# Substitutions in a minibinder against a Mycolicibacterium DUF861 protein

The binder covered a patch of strands bearing aromatic and aliphatic side chains, bordered by loops that carried aspartates. This surface belonged to the target, a DUF861 domain-containing protein from Mycolicibacterium, and the 80-residue minibinder met it mainly through its second helix.

Target sequence: MNSLICMTTLLASANDVTFDLADYDSGNGIPPVKVGIQELEKVNSTTVGVWEVHPGVLVGVPDTEEVFIVISGDATITSAGDAEPIVVGPGSVIRLKVGQETRWDVRETVRKFWVHA

Starting binder sequence: ESLPDRILRSFDRIKPYLKARGLLSPPARFMAQSARNTLARKLKTTPPADYRALKREIFRAKLTPEEKRAVDAAFARIMQ

Structure prediction before any mutation:
């Protein structure tokens, strides 16, 4: 009952995911940064994946509810309406809200595992 | 309404339309915001003769074949 019928799927080793990196243009005169983003799986309405941003500045507005954990890297996150910036590194778990403009000041390449609902 | 503004409005309508129908992946939607910013910037310095080509490529960059077909169909419906 527990062998050939029930199978675990390895979606990825998140630290080993590779990307075809692209320039991300945040607008407003901000120099582009290299990013990668990849969906790993979809379960009902929930999707999960990996994202990577290289040193520089990225500004974006989430179009879905998101929770993520930082796998590696070092950055400061400043979200519209928040009183204080948040410094993130390995193990940081962050909730982003739909529509809340968020600035990343990336010091060391950040890789995160994200969950969208 | 100027041609550049109309082009940007067209782009701004396509993403929500496709997202609501599950036709753009989260990676595509993330990169679409970058594409929107690039389009807005390039329209200021692009000759009008090249606007149509620029809009086409910006809307379709980094999409899967399935997503390209969805974008092309949505563009035809919304731009009527």
């Amino acid at each position: 009952m527990n062998s050939l019928i029930c199978m675990t799927t390895l979606l990825a080793s998140a630290n080993d995911v590779t990307f075809d990196l692209a320039d991300y243009d945040s607008g407003n005169g901000i120099p582009p940064v290299k990013v990668g983003i990849q969906e790993l799986e979809k379960v009902n309405s929930t999707t999960v994946g990996v994202w990577e941003v290289h040193p520089g500045v990225l500004v974006g507005v989430p179009d879905t509810e998101e929770v993520f954990i930082v796998i590696s890297g070092d950055a400061t996150i400043t979200s519209a309406g928040d009183a204080e910036p948040i410094v993130v590194g390995p193990g940081s778990v962050i909730r982003l809200k739909v529509g809340q403009e968020t600035r990343w000041d990336v010091r060391e390449t950040v890789r995160k595992f994200w969950v969208h609902a | 309404e100027s041609l550049p503004d109309r082009i940007l409005r067209s782009f701004d309508r396509i993403k929500p339309y496709l997202k609501a129908r599950g036709l753009l992946s989260p990676p595509a939607r993330f990169m679409a915001q970058s594409a929107r910013n690039t389009l807005a910037r390039k329209l200021k310095t692009t000759p009008p003769a090249d606007y149509r080509a620029l809009k086409r490529e910006i809307f379709r960059a980094k999409l899967t074949p399935e997503e390209k077909r969805a974008v092309d169909a949505a563009f035809a419906r919304i731009m009527q």

All structures and effects were computed, and none was confirmed by experiment. Each variant was made from and compared with the running best, initially the starting design. Residues belong to the binder unless marked as the target's.

## 1. K19I/P26Y/P27L

K19 in helix 1 hydrogen-bonded to the backbone of target D63. In helix 2, P26 rested on target T47 and W114, and P27 on target I37, Q38 and E39. Predicted affinity following these substitutions turned out far lower, and the variant was dropped. No reliable binding mode emerged. Losing the K19 or P27 contacts may have contributed, but neither change was isolated.

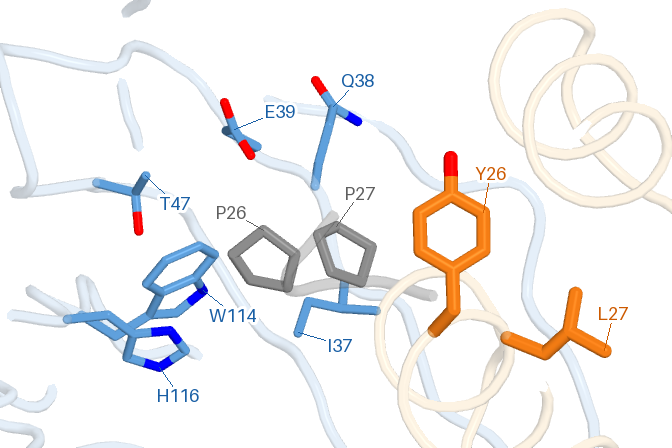
P26Y/P27L overlaid on the earlier pose, with old side chains gray, new ones orange and target residues, including I37, E39 and W114, blue. Dashes in these pictures mark polar contacts in a single prediction; the text counts only contacts that most of the models share.

## 2. S25K/F30Y/R41K

Loop residue S25 grazed target E39. In helix 2, F30 sat among target Y24, V35, I37 and W51, and R41 formed a salt bridge with target D25. For this variant, computed affinity declined sharply, and the starting design was kept. The binder's placement was uncertain, though burying a tyrosine hydroxyl among hydrophobic side chains could have been costly.

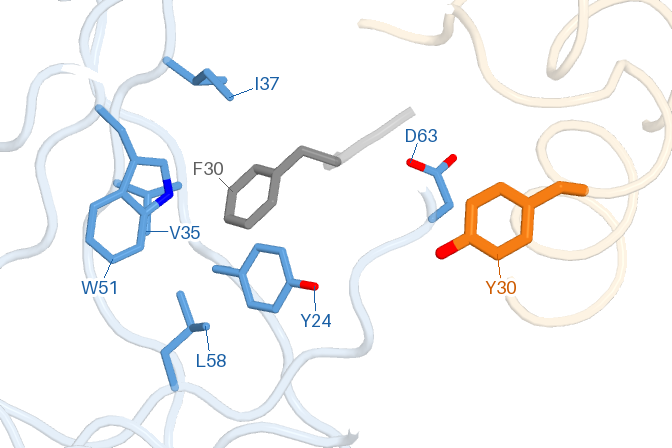
F30Y overlaid on the earlier pose, near target Y24, V35, I37 and W51.

## 3. K15R/F30V/S34K

Besides F30, this variant replaced K15 in helix 1, which paired with target D63, and S34, which lay against target Y24 and hydrogen-bonded to the target D25 backbone. Following the substitutions, the modelled complex showed severely impaired binding and no dependable pose, so none was retained. Valine may have underfilled the hydrophobic patch, while lysine may have crowded the serine's site.

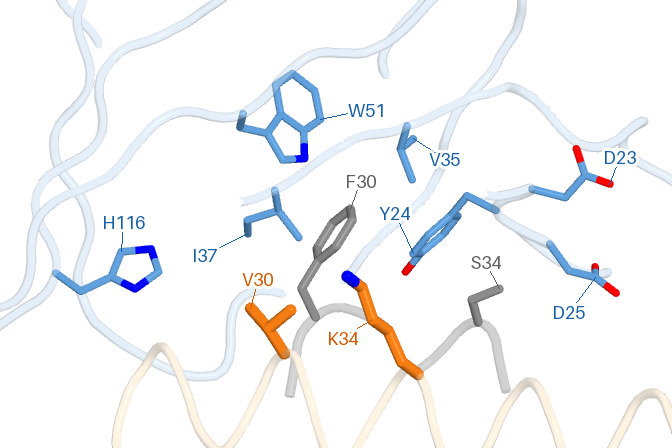
F30V/S34K overlaid on the earlier pose, near target Y24, D25, I37 and W51.

## 4. P26H/N37G

P26 touched target T47 and W114. N37 lay along target D25, S26 and G27, hydrogen-bonding to that loop's backbone. Predicted binding after P26H/N37G was much weaker, and the pair was discarded.

H26 contacted target W114 and hydrogen-bonded to target H116, and P27 also reached target W114. However, G37 only skimmed the loop, and M31 lost contact with target Y24. Glycine was the likelier liability, since it removed the hydrogen-bonding amide and tends to destabilize helices.

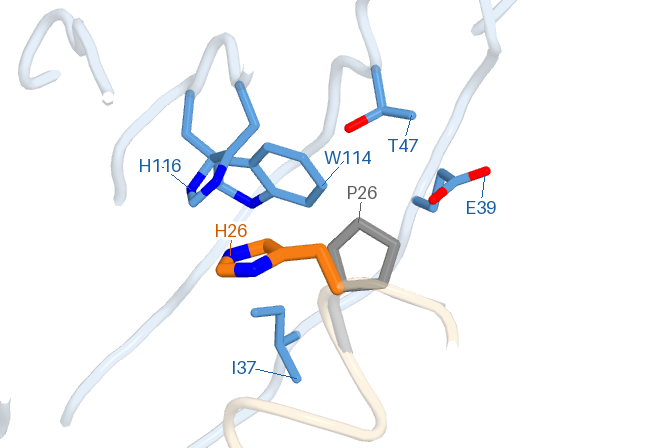
P26H with target T47, W114 and H116.

## 5. F30Y/Q33Y

F30 occupied the hydrophobic patch, while Q33 touched target G60 and hydrogen-bonded to the target V61 backbone. Expected affinity following F30Y/Q33Y turned out far lower, leaving the running best unchanged. No trustworthy pose was found. The recurrence of F30Y cast suspicion on its hydroxyl, although the bulk of Y33 could also have interfered.

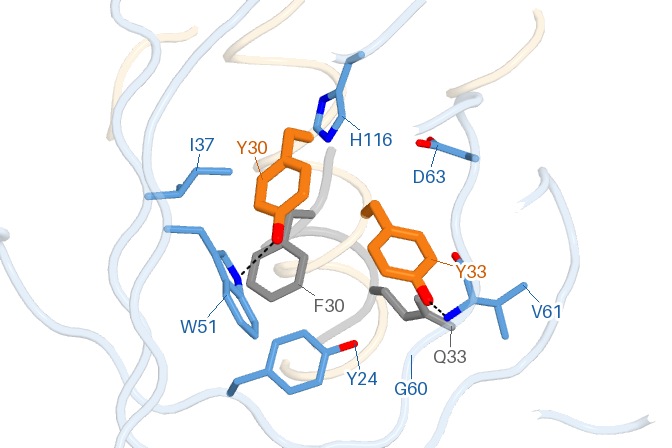
F30Y/Q33Y with target Y24, W51, G60 and V61.

## 6. P27G/N37D

P27 covered target I37 through E39, and N37 bonded to the backbone of target D25 and S26. For the P27G/N37D variant, predicted affinity declined steeply, and it was set aside. Its pose was unresolved. Glycine presumably gave up the proline's packing and rigidity, while aspartate could not donate the amide's hydrogen bonds and may have repelled target D25.

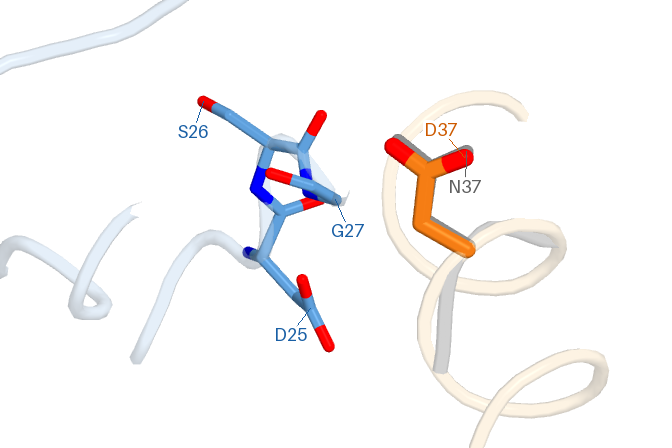
N37D overlaid on the earlier pose, beside target D25, S26 and G27.

## 7. K15Y/R29H/Q33A

K15 and R29 both formed salt bridges with target D63, and Q33 engaged target G60 and V61. Following these substitutions, the complex showed greatly impaired binding in the prediction, and the starting design stood.

Y15 made no lasting contact, and A33 only brushed target Y24 and D25. H29 hydrogen-bonded to target D63, while K19 exchanged its packing there for a salt bridge. A short, mostly neutral histidine was probably a poor replacement for arginine beside this carboxylate.

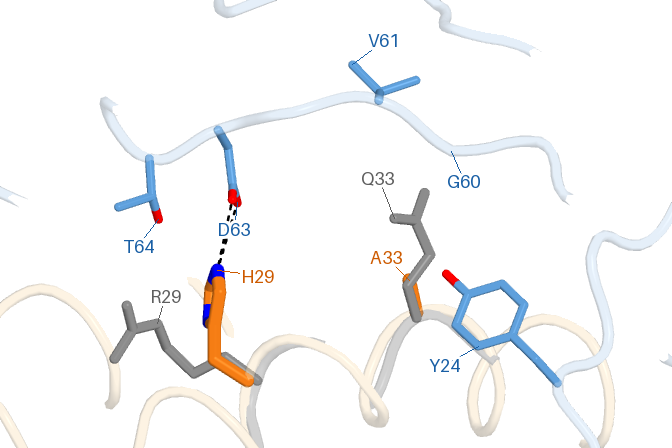
R29H/Q33A with target Y24, G60, V61 and D63.

## 8. Q33T/T38K

Q33 hydrogen-bonded to the target V61 backbone, and T38 to target D25. Computed binding after Q33T/T38K was about the same, and the variant was not adopted. T33 scarcely reached target Y24 and D25, and K38 only grazed the latter. The original hydrogen bonds therefore seemed dispensable, unless the added positive charge near target D25 offset their loss.

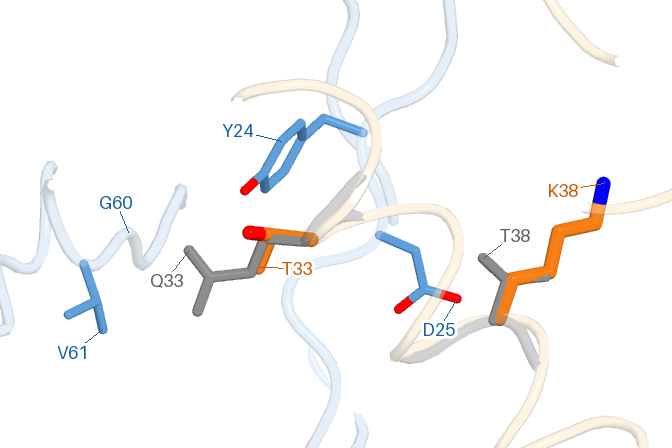
Q33T/T38K with target Y24, D25, G60 and V61.

## 9. S25P/F30Y/Q33E

S25 lay at the edge of target E39, F30 in the hydrophobic patch and Q33 against target G60. Predicted affinity following these substitutions turned out much lower, and they were abandoned. The binder could not be placed reliably. Tyrosine at position 30 was again suspect, though the added proline or negative charge may have contributed.

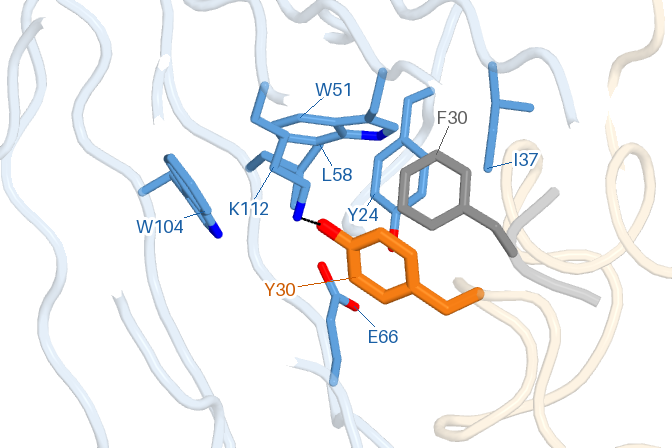
F30Y with target Y24, I37, W51 and L58.

## 10. K19R/R29Y/S34V

K19 and R29 engaged target D63, and S34 met target Y24 and D25. For this variant, modelled affinity fell heavily, and the running best was retained. No convincing pose remained. Plausible causes were the loss of the R29 charge and of the S34 hydroxyl, since valine's side chain cannot hydrogen-bond.

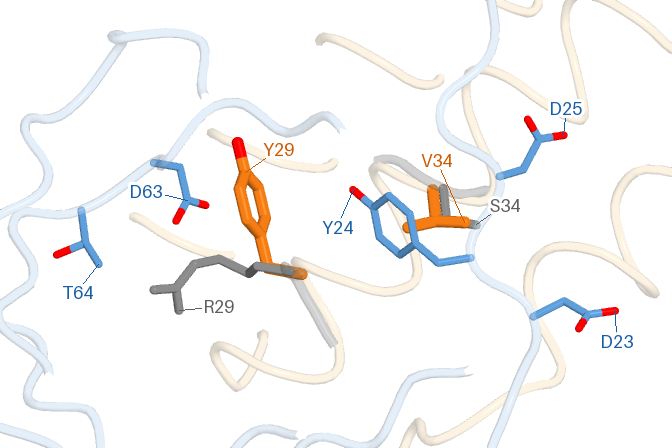
R29Y/S34V overlaid on the earlier pose, near target Y24, D25 and D63.

## 11. P26G/F30W/M31I

P26 rested on target T47 and W114, while M31 joined F30 against target Y24 and V35. Following the substitutions, the complex showed far poorer predicted binding, and none was kept. Its geometry was uncertain. Tryptophan may have been too large for the phenylalanine's site, and glycine and branched isoleucine may have disturbed the start of helix 2.

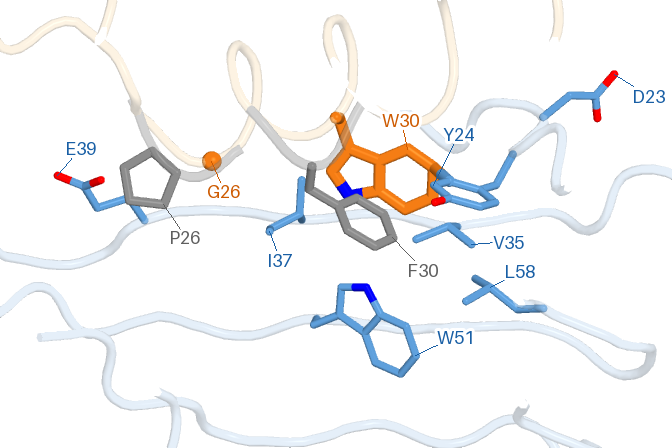
P26G/F30W with target Y24, V35, I37 and W51.

## 12. R29M/F30L/M31D

R29 paired with target D63, and F30 and M31 covered the hydrophobic strands. Binding after R29M/F30L/M31D was predicted to be much weaker, and the variant was rejected. No pose was well supported. Removing the positive charge, losing the aromatic ring and placing a carboxylate by target V35 could each have hurt.

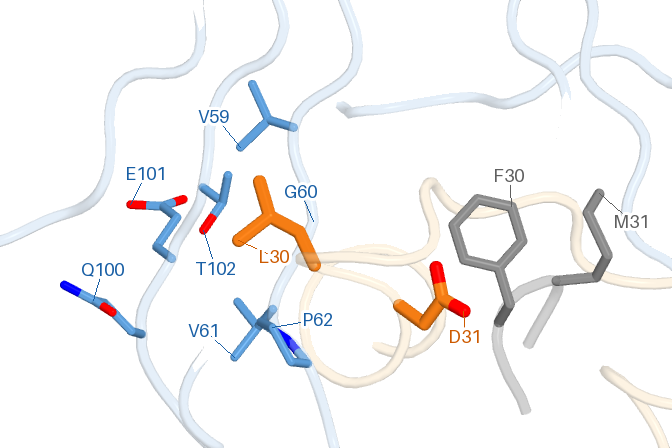
F30L/M31D overlaid on the earlier pose, with target V59, G60, V61 and P62.

## 13. F30D/N37Y

F30 contacted target Y24, V35, I37 and W51, and N37 followed the target D25 loop. Computed affinity following F30D/N37Y turned out far lower, so the starting design remained. The binding mode was undefined. Burying aspartate would probably carry a large desolvation cost, and tyrosine was unlikely to reproduce the asparagine's backbone hydrogen bonds.

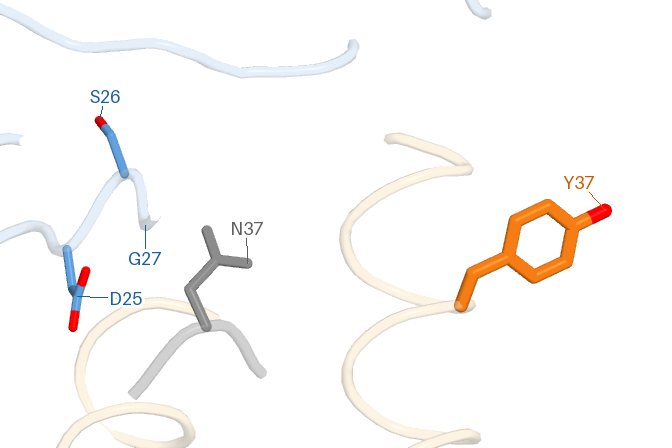
N37Y overlaid on the earlier pose, beside target D25, S26 and G27.

## 14. P26Y/K42L/K62H

P26 touched target T47 and W114, K42 in helix 2 had no persistent contact, and loop residue K62 grazed target D20 and A22. For this variant, predicted affinity improved, and it became the running best.

Y26 lay against target I37, W114 and H116. F30 additionally reached target L58, while K19 lost its packing against target D63. L42 stayed clear of the target, and H62 only brushed target A22. The broad tyrosine ring against aromatic neighbors was the likeliest source of the gain, although it was not tested alone. Its presence in variant 1 suggested that the loss there involved K19I or P27L.

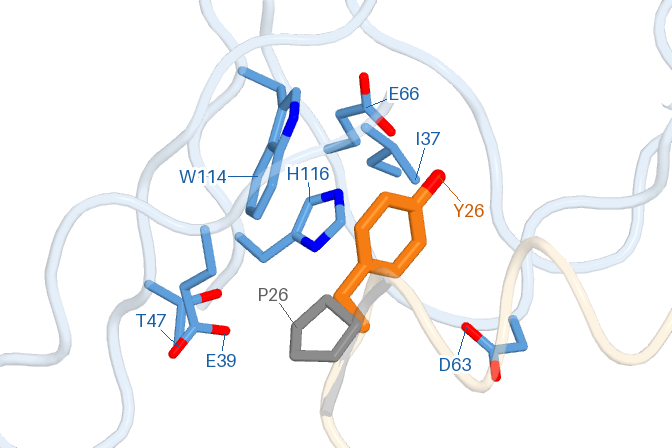
P26Y with target I37, T47, W114 and H116.

## 15. R29N/S34Q/N37H

R29 formed a salt bridge with target D63, while S34 and N37 bonded to the backbone of the target D25 loop. Following these substitutions, the modelled complex showed severely impaired binding, and variant 14 stayed the running best. No reliable pose was obtained. All the replacements were polar, suggesting that these sites depended on particular charges and side-chain lengths.

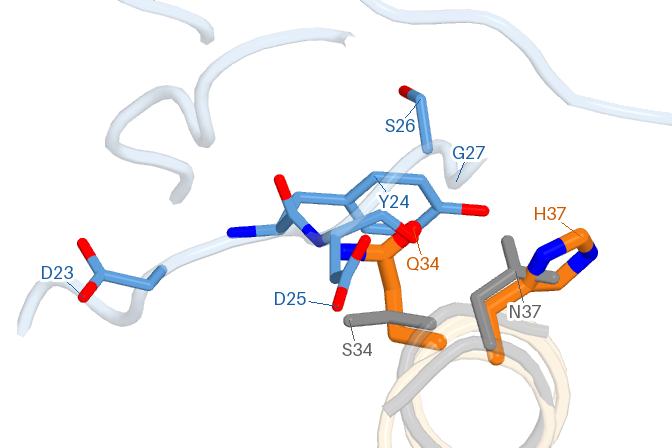
S34Q/N37H overlaid on the earlier pose, near target Y24, D25, S26 and G27.

## 16. K19H/H62W

K19 hydrogen-bonded to the target D63 backbone, and H62 lightly touched target A22. Expected binding after K19H/H62W was weaker, and the pair was dropped. Neither new residue kept a stable contact, and R29 lost its packing against target D63, although Y26 gained a hydrogen bond to target H116. Histidine may have been too short to replace lysine at the target D63 loop.

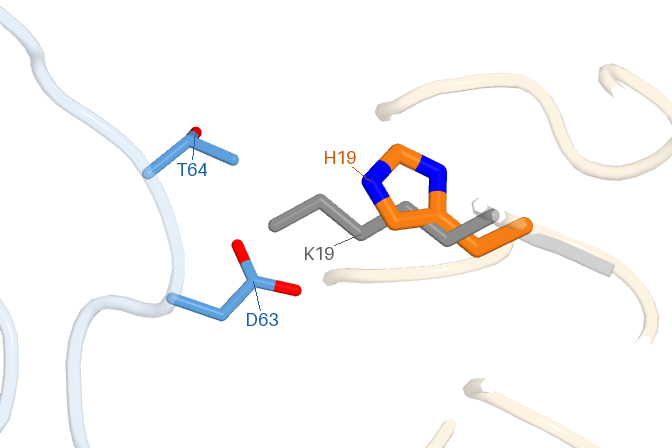
K19H with target D63 and T64.

## 17. P16A/K44P

Neither P16 in helix 1 nor K44 in a loop made steady contact with the target. Predicted affinity following P16A/K44P turned out higher, and both were carried into the new running best.

The new residues also stayed off the interface. K19 regained its packing against target D63 and P27 reached target W114, while K15 lost its salt bridge. Direct contacts at the substituted sites did not explain the gain. Removing a helical proline or stiffening a loop may have positioned the interface more favorably.

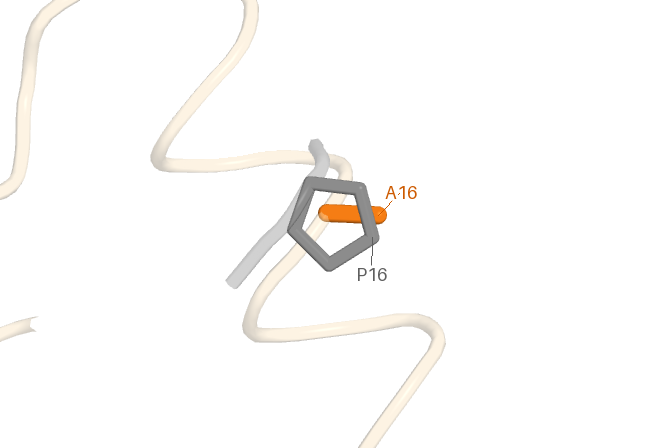
P16A, with no target residue near enough to be drawn.

## 18. N37Q/T38M/R41H

N37 bonded to the backbone of target D25 and S26, while T38 hydrogen-bonded and R41 formed a salt bridge to target D25. For this variant, computed affinity declined sharply, and it was not retained.

Q37 still lay along the loop but lacked the backbone hydrogen bonds, and M38 and H41 hardly reached it. Q33 gained a hydrogen bond to target Y24, and K19 lost a salt bridge with target D63. Because T38 was replaced without evident cost in variant 8, the changes at N37 and R41 were the likelier causes.

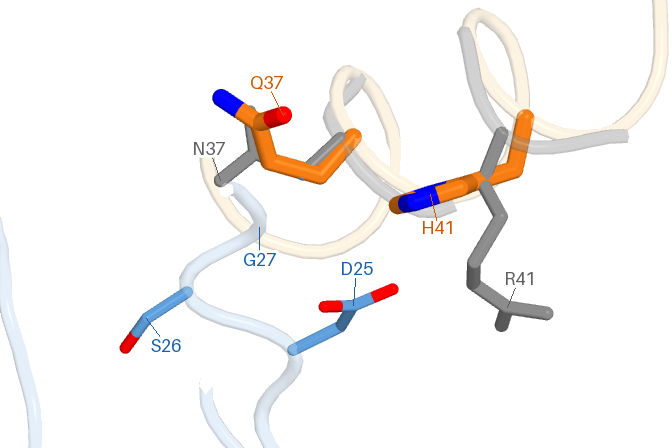
N37Q/R41H with target D25, S26 and G27.

## Final design and target preferences

Variant 17 was the best overall. It carried P16A/P26Y/K42L/K44P/K62H, had a confidently modelled interface and was predicted to bind far better than the starting design.

Final binder sequence: ESLPDRILRSFDRIKAYLKARGLLSYPARFMAQSARNTLARLLPTTPPADYRALKREIFRAHLTPEEKRAVDAAFARIMQ

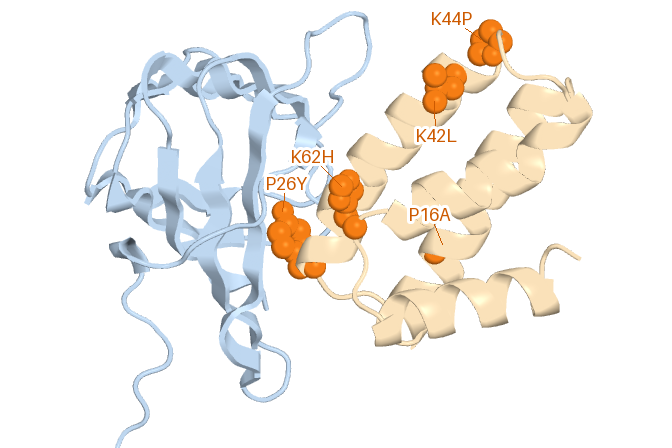
The final complex, with the target pale blue, the binder pale orange and side chains that differ from the start as orange spheres.

The predictions favored a helix with a hydrophobic center laid across the target's strands: phenylalanine at 30 against target Y24, V35, I37, W51 and L58, methionine at 31 and compact proline at 27 alongside it, and tyrosine at 26 against target W114 and H116. At the edges, they favored long, positively charged side chains, with K19 and R29 at target D63 and R41 at target D25. Short hydrogen-bonding side chains, S34 and N37, suited the backbone of the target D25 loop.

Positions 15, 33 and 38 appeared more tolerant, and changes outside the interface could help. The predictions disfavored every variant that replaced P27, R29, F30, M31, S34, N37 or R41, even conservatively. Although substitutions always came in groups, this pattern argued against resizing F30, adding polarity to the hydrophobic center, neutralizing R29 or R41, or altering the reach of S34 and N37.